# Side-chain edits in a nanobody designed against a Rugosimonospora SCP2 domain

A glutamate set between aspartates in a short acidic loop is the most distinctive residue of this site on the SCP2 domain-containing protein from Rugosimonospora. Beside it, strands present a mixture of nonpolar, aromatic and charged side chains.

Target sequence: MPDPTVELFDRLARRGHDPFLEQVRGTVRFDLATDAEILYWSVTIDRGNVRVSRDEGDADCIVHTTKARFDRVATGSANAMAMLLRAEMIVHGDVQLLVMLERLLPGPPGARGPQLALGLR

Starting nanobody (VHH): QVQLQESGGGLVQAGGSLRLSCAGSGRTSGLFRMAWFRQAPGKEREFVSSISLETGFAVYRDSVKGRFTIARDNAANAVYLQMNSLKPEDTAVYYCAAKRRNRDFAYWGQGTQVTVSS

A model of the two together, with the target as the first chain:
């Protein structure tokens, strides 16, 4: 079965340079809990360039949630900001980095509003 | 080098509580997560709970959620496992473990026996 979280981070890694992120610098680390371990993804943004790694190093923004909850974000079945408001996702550090990154996450199935108009996926 | 010492195990009746402690000594700066594992006779060691020393983010195996609480005390280089509503299936040797970033759990205590009688 395809892993939607892996597919999301692979898609982010392939974006390369993003002009709307030219003024953004920082690292967001996603700590995704399973029943037996924590999975880590780090997304580093530097002057529009987006890189993804499995490094457990320091980050400007650290996101804690479960793998199962994040799978729903990765498929567009749930919204990351709504999950934050419901305390299904806990954020440490510079939340503005997550807000900027959230615009690159998939929208709900069938929703094609401002993200399509701006060329964001 | 990090040394880990567990304490607080013992015999308790079903429904009871125990509090396990794990004290770390040696080169404890730079530890990333600490965890509790357990092993019953004839079974593989299994994850119970872990906590980030960086953020306090705690993770639990499903069968102990709501009954067990992990806590950290960074100043004392210690972690604790409060175990409530204990069941006979919780009987095991409980091990404290610690890891550094980007490494597997490499530091292990000697274990403390928890026995829950029916």
């Amino acid at each position: 079965m395809p892993d939607p979280t892996v597919e999301l981070f692979d898609r982010l890694a392939r974006r390369g340079h993003d002009p709307f992120l030219e003024q953004v610098r920082g690292t967001v680390r996603f700590d995704l809990a399973t029943d037996a371990e924590i999975l880590y993804w780090s997304v580093t943004i530097d002057r529009g360039n987006v890189r993804v790694s499995r490094d457990e190093g320091d980050a400007d923004c650290i996101v804690h949630t479960t793998k199962a909850r994040f799978d729903r974000v990765a498929t567009g079945s749930a919204n990351a900001m709504a999950m934050l408001l419901r305390a299904e996702m806990i954020v440490h550090g510079d939340v503005q980095l997550l807000v900027m990154l959230e615009r690159l996450l998939p929208g709900p199935p069938g929703a094609r509003g401002p993200q399509l108009a701006l060329g964001l996926r | 080098q990090v040394q880990l010492q567990e304490s607080g195990g013992g015999l308790v009746q079903a429904g009871g509580s125990l509090r396990l402690s794990c004290a770390g000594s040696g080169r404890t700066s730079g530890l990333f997560r600490m965890a509790w594992f357990r092993q019953a006779p004839g079974k593989e060691r299994e994850f119970v709970s872990s906590i980030s020393l960086e953020t306090g983010f705690a993770v639990y195996r499903d069968s102990v959620k709501g009954r067990f609480t992990i806590a950290r005390d960074n100043a004392a280089n210690a972690v604790y496992l409060q175990m409530n509503s204990l069941k006979p299936e919780d009987t095991a040797v409980y091990y404290c473990a610690a890891k550094r970033r980007n490494r597997d759990f490499a530091y292990w205590g000697q274990g403390t026996q928890v026995t829950v009688s029916s």

Every structure and binding outcome described here is a computational prediction, not a measurement. Numbering is sequential along each chain and follows no antibody scheme.

Initially, the binder's CDR3 meets that glutamate, Glu56, and its neighbors Asp55 and Asp58. CDR1 and CDR2 cover the strands around target Arg29, Tyr40 and His64, while the framework touches target Asp35. All edits are in the binder, each made on the best design so far.

## Design 1: F32Y

F32Y comes out far behind the starting design in the prediction. Binder Phe32, in CDR1, rests against target Arg29, Tyr40 and Glu56, whereas the tyrosine variant cannot be placed reliably. The added hydroxyl may be hard to accommodate there.

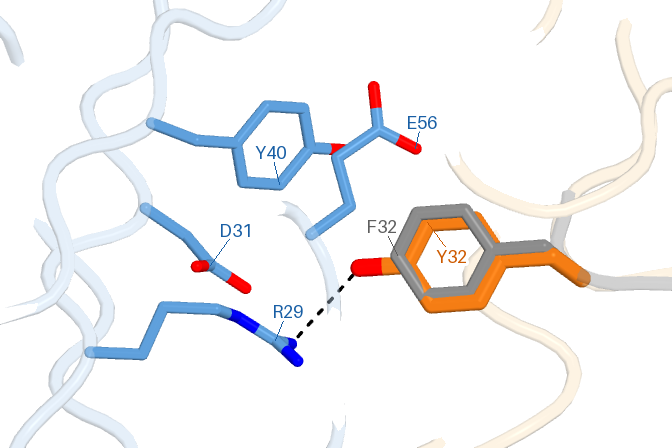
F32Y near target Arg29, Tyr40 and Glu56, with the old side chain gray, the new one orange and target residues blue. Dashes in these pictures mark polar contacts in a single prediction; the text follows the consensus of the predictions, so the two can differ.

## Design 2: R33T

R33T leaves predicted affinity about the same and is not kept. In CDR1, binder Arg33 lies against target Ile38, while threonine only grazes target Tyr40. Binder Thr55 also loses its hydrogen bond to target His64, suggesting that neither lost contact is essential.

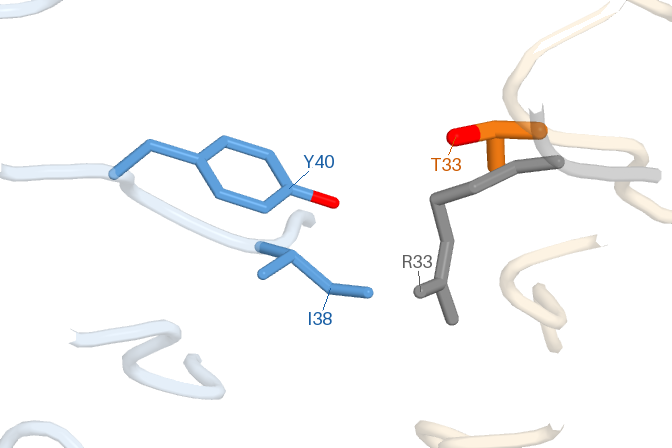
R33T beside target Ile38 and Tyr40.

## Design 3: K99H, R101N, N102R

Together, K99H, R101N and N102R are expected to reduce affinity greatly. In the starting CDR3, Lys99 and Arg101 form salt bridges with target Glu56 and Asp58, respectively, and Asn102 hydrogen-bonds to target Asp55 and Glu56. The variant has no dependable binding geometry, plausibly because this whole network is disturbed at once.

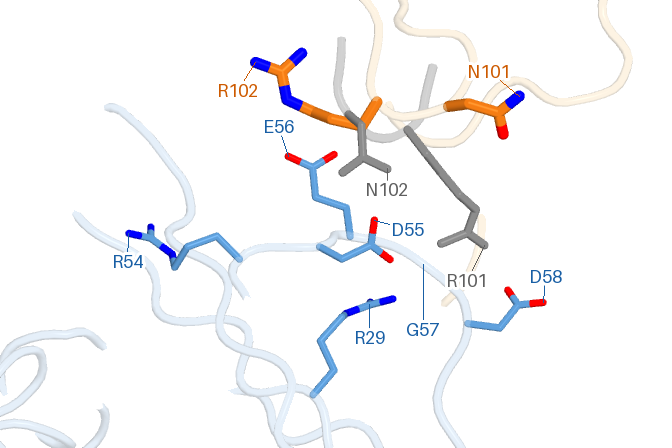
N102R and R101N, overlaid on the starting complex, near target Asp55, Glu56 and Asp58.

## Design 4: F32W, T55R, R101H

Predicted affinity decreases sharply with F32W, T55R and R101H. The binder shifts to another orientation, where its Trp32 merely brushes target Asp60 and its Arg55 and His101 find no lasting partner. The former contacts with target Tyr40, His64 and Asp58 are gone from these positions, but no single edit can be blamed.

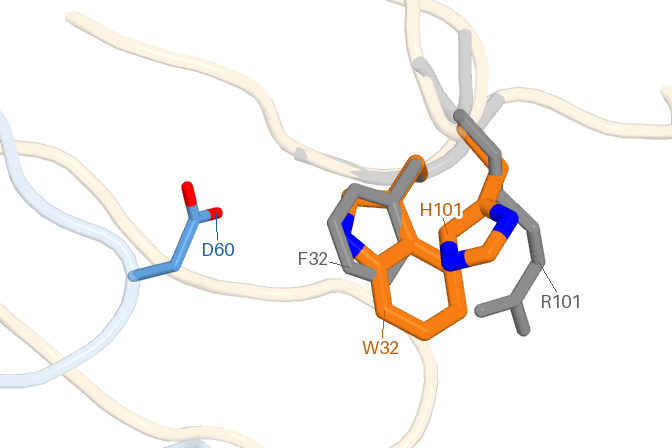
R101H and F32W with target Asp60, the old binder overlaid on the new pose.

## Design 5: R33N, R100E, F105Y

The combination of R33N, R100E and F105Y is computed to be favorable and becomes the best design so far. Binder Asn33 trades arginine's contact with target Ile38 for a hydrogen bond to target Tyr40, a role that suits a short amide. In CDR3, position 100 still only skims target Glu56, and position 105 still makes no stable contact. The new bond may explain the gain, although R33N is never tested alone.

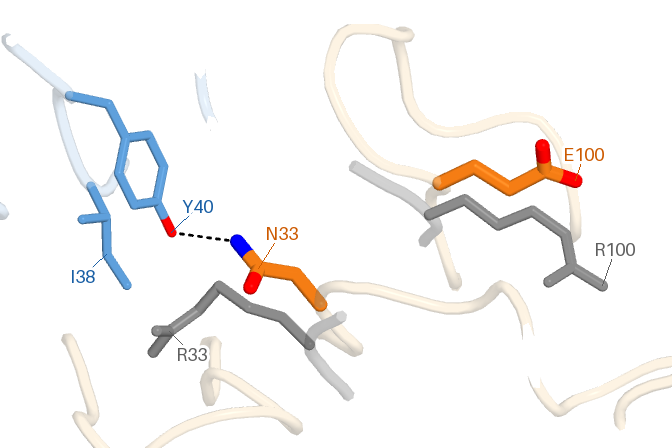
R33N and R100E, shown with target Ile38 and Tyr40.

## Design 6: R101Q

R101Q comes out behind design 5 in the prediction. Glutamine retains the hydrogen bond from binder Arg101 to the target Glu56 backbone but loses the salt bridge to target Asp58. That charge pair appears to outweigh any repulsion between the arginine and nearby target Arg29.

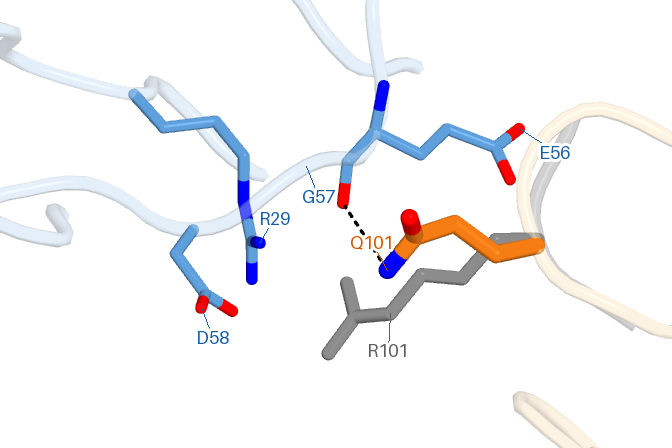
R101Q among target Arg29, Glu56, Gly57 and Asp58.

## Design 7: T55I

T55I is computed to be roughly neutral, so design 5 stands. In CDR2, isoleucine gives up threonine's hydrogen bond to target His64 but spreads across target Ile62, His64 and His92. Broader packing may offset the lost bond.

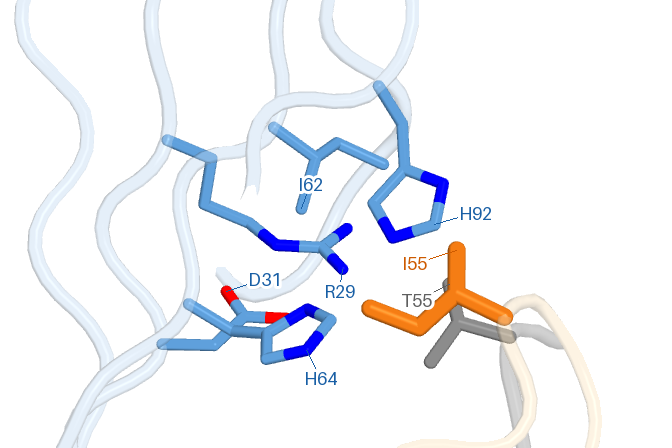
T55I facing target Ile62, His64 and His92.

## Design 8: R101Y

With R101Y, predicted affinity decreases. The binder's new ring lies along target Glu56 and Gly57, without arginine's backbone hydrogen bond or its salt bridge to target Asp58. Packing seems a poor substitute for charge at this loop.

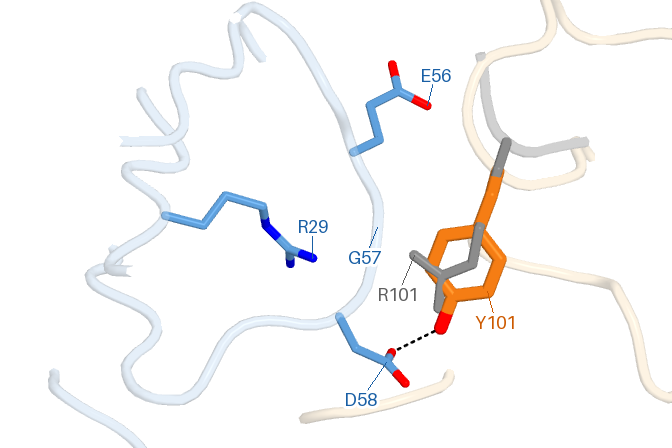
R101Y next to target Glu56, Gly57 and Asp58.

## Design 9: E54Q, V59L, K99N

E54Q, V59L and K99N are jointly computed to be strongly unfavorable, and no convincing complex emerges. The edits remove the charges that pair binder Glu54 with target Arg29 and binder Lys99 with target Glu56. They also enlarge binder Val59, which touches target Ala33 and Ile38. Lost attraction, crowding or both could be responsible.

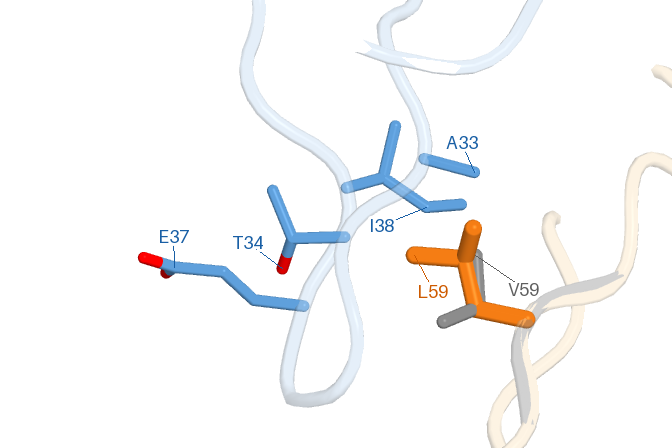
V59L, overlaid on the earlier complex, near target Ala33 and Ile38.

## Design 10: F32Y

F32Y, now made on design 5, is again expected to reduce affinity greatly. Binder Tyr32 stays against target Tyr40 and hydrogen-bonds to target Arg29, but loses phenylalanine's contact with target Glu56. An added hydrogen bond need not help, perhaps because the hydroxyl must shed water or displace the ring.

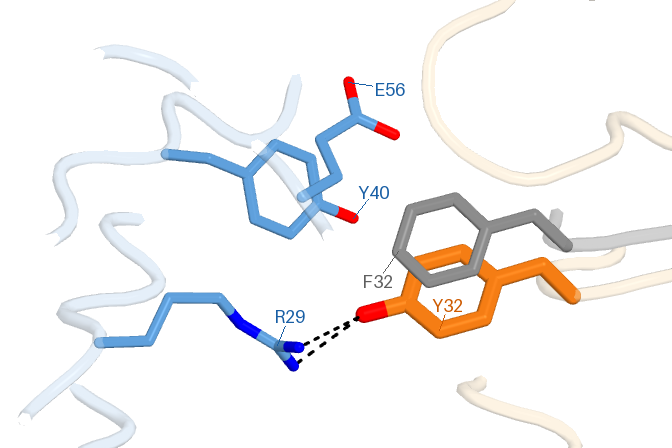
F32Y with target Arg29, Tyr40 and Glu56.

## Design 11: F57H, R101N, N102K

The design carrying F57H, R101N and N102K comes out behind in the prediction. In CDR2, Phe57 touches target Asp31, Ala33, Ile38 and His64, of which histidine keeps only His64. Binder Asn101 lacks the salt bridge to target Asp58, and binder Lys102 loses asparagine's hydrogen bonds to the acidic loop. Binder Asn33 also releases target Tyr40, so the cost may be shared.

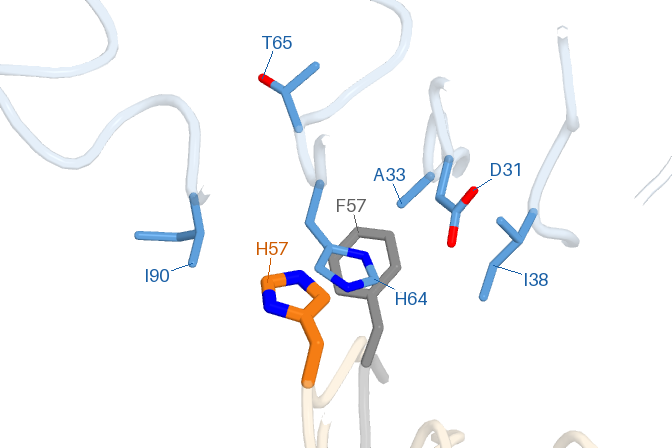
F57H near target Asp31, Ala33, Ile38 and His64.

## Design 12: F32K, N33L, E100Y

Predicted affinity decreases steeply with F32K, N33L and E100Y, and the binder's placement becomes uncertain. CDR1 loses both the ring and the amide that engage target Tyr40. This seems a likelier cause than replacing the binder's peripheral Glu100, though the edits are not separated.

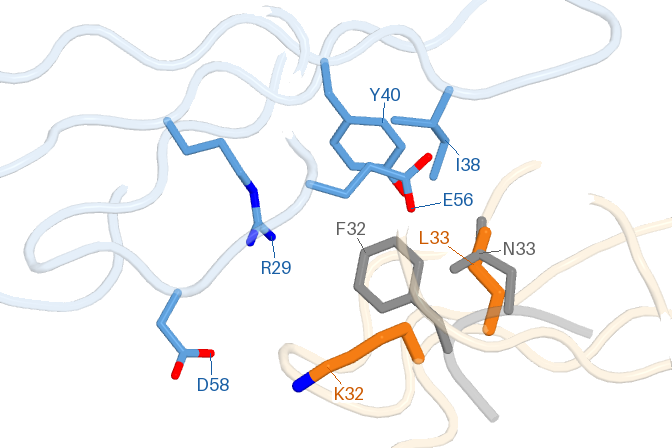
F32K and N33L with target Arg29, Ile38, Tyr40 and Glu56.

## Design 13: N102R

N102R alone is computed to be highly unfavorable. Binder Arg102 forms a salt bridge with target Asp55, and its backbone still bonds to target Glu56. However, asparagine's packing against Glu56 and its hydrogen bond to that residue's backbone disappear. Close fit apparently matters more here than complementary charge.

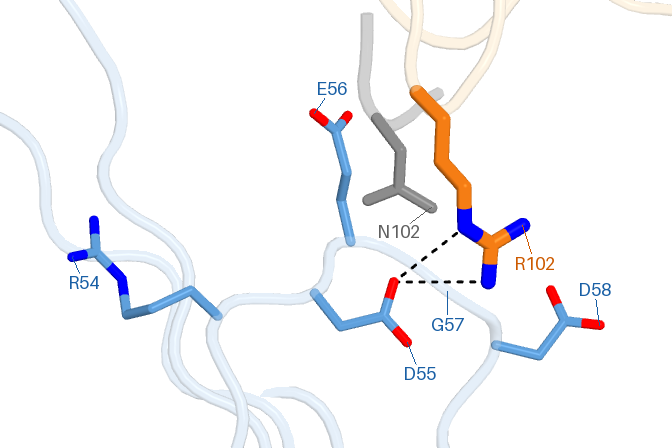
N102R alongside target Asp55, Glu56 and Gly57.

## Design 14: L53A

L53A is expected to enhance affinity and is carried forward. Neither leucine nor alanine at this CDR2 position contacts the target consistently, so the effect is probably indirect, with a smaller side chain letting the binder resettle. Binder Glu54 now reaches target Ile62, binder Thr55 reaches target His92, and framework Arg61 forms a salt bridge with target Asp35. Binder Phe47 and Phe57 give up some packing.

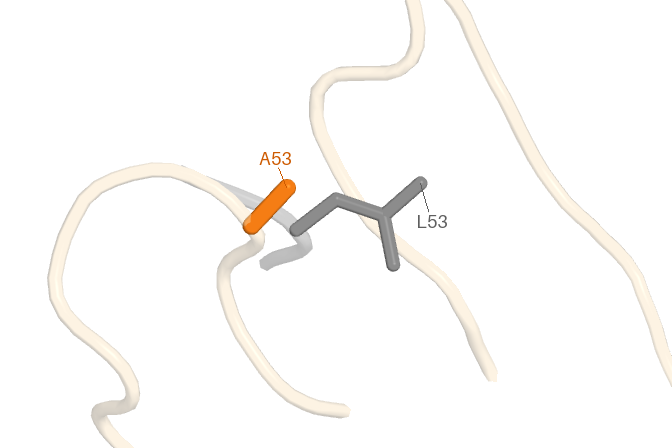
L53A, with no target residue near enough to be drawn.

## Design 15: T55E, R101K, N102R

T55E, R101K and N102R together come out far behind design 14 in the prediction, with no well-defined binding mode. Glutamate brings charge to where binder Thr55 meets target Ile62, His64 and His92, while lysine keeps the charge of binder Arg101 without its branched tip. Given design 13, N102R could account for much of the loss.

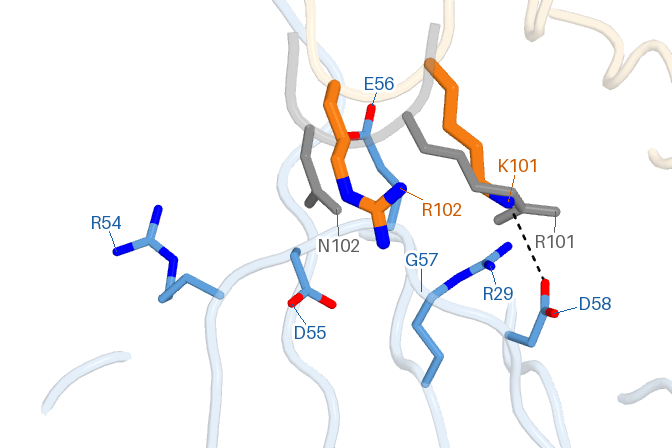
N102R and R101K near target Asp55, Glu56 and Asp58.

## Design 16: F57Y

With F57Y, predicted affinity increases over design 14, and the edit is kept. Binder Tyr57 sits against target His64 and Ile90 just as phenylalanine does, while binder Arg61 gains packing against target Asp35. These contacts do not clearly explain the improvement.

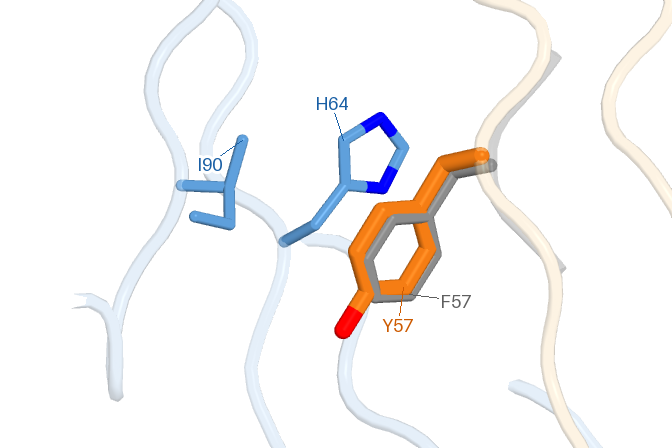
F57Y beside target His64 and Ile90.

## What the target wants from a binder

Design 16 is the best overall. It carries R33N, L53A, F57Y, R100E and F105Y, has a confidently modelled interface and comes out far ahead of the start in the prediction.

Final sequence: QVQLQESGGGLVQAGGSLRLSCAGSGRTSGLFNMAWFRQAPGKEREFVSSISAETGYAVYRDSVKGRFTIARDNAANAVYLQMNSLKPEDTAVYYCAAKERNRDYAYWGQGTQVTVSS

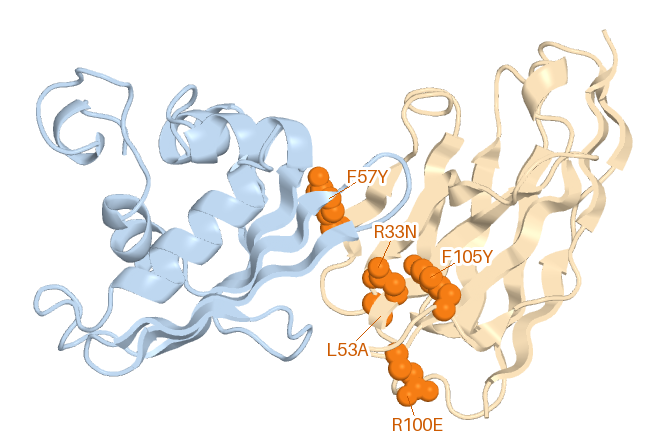
The final complex, with the target pale blue, the binder pale orange and side chains that differ from the start as orange spheres.

At the acidic loop, the predictions favor specific CDR3 partners: Arg101 for target Asp58 and a compact Asn102 for target Asp55 and Glu56. The salt bridges from binder Lys99 to target Glu56 and from binder Glu54 to target Arg29 also look worth keeping, though both positions are edited only in combination with others.

Over the strands, the predictions favor binder Phe32 against target Arg29 and Tyr40, and binder Tyr57 against target His64 and Ile90. They also prefer a small alanine at binder position 53 and, less certainly, an Asn33 that bonds to target Tyr40. Binder position 55 accepts threonine or isoleucine.

The predictions argue against adding a hydroxyl to binder Phe32, neutralizing Arg101 or replacing Asn102 with a long basic side chain. At this site, a new hydrogen bond or salt bridge can cost more than it gains when it displaces a close existing fit.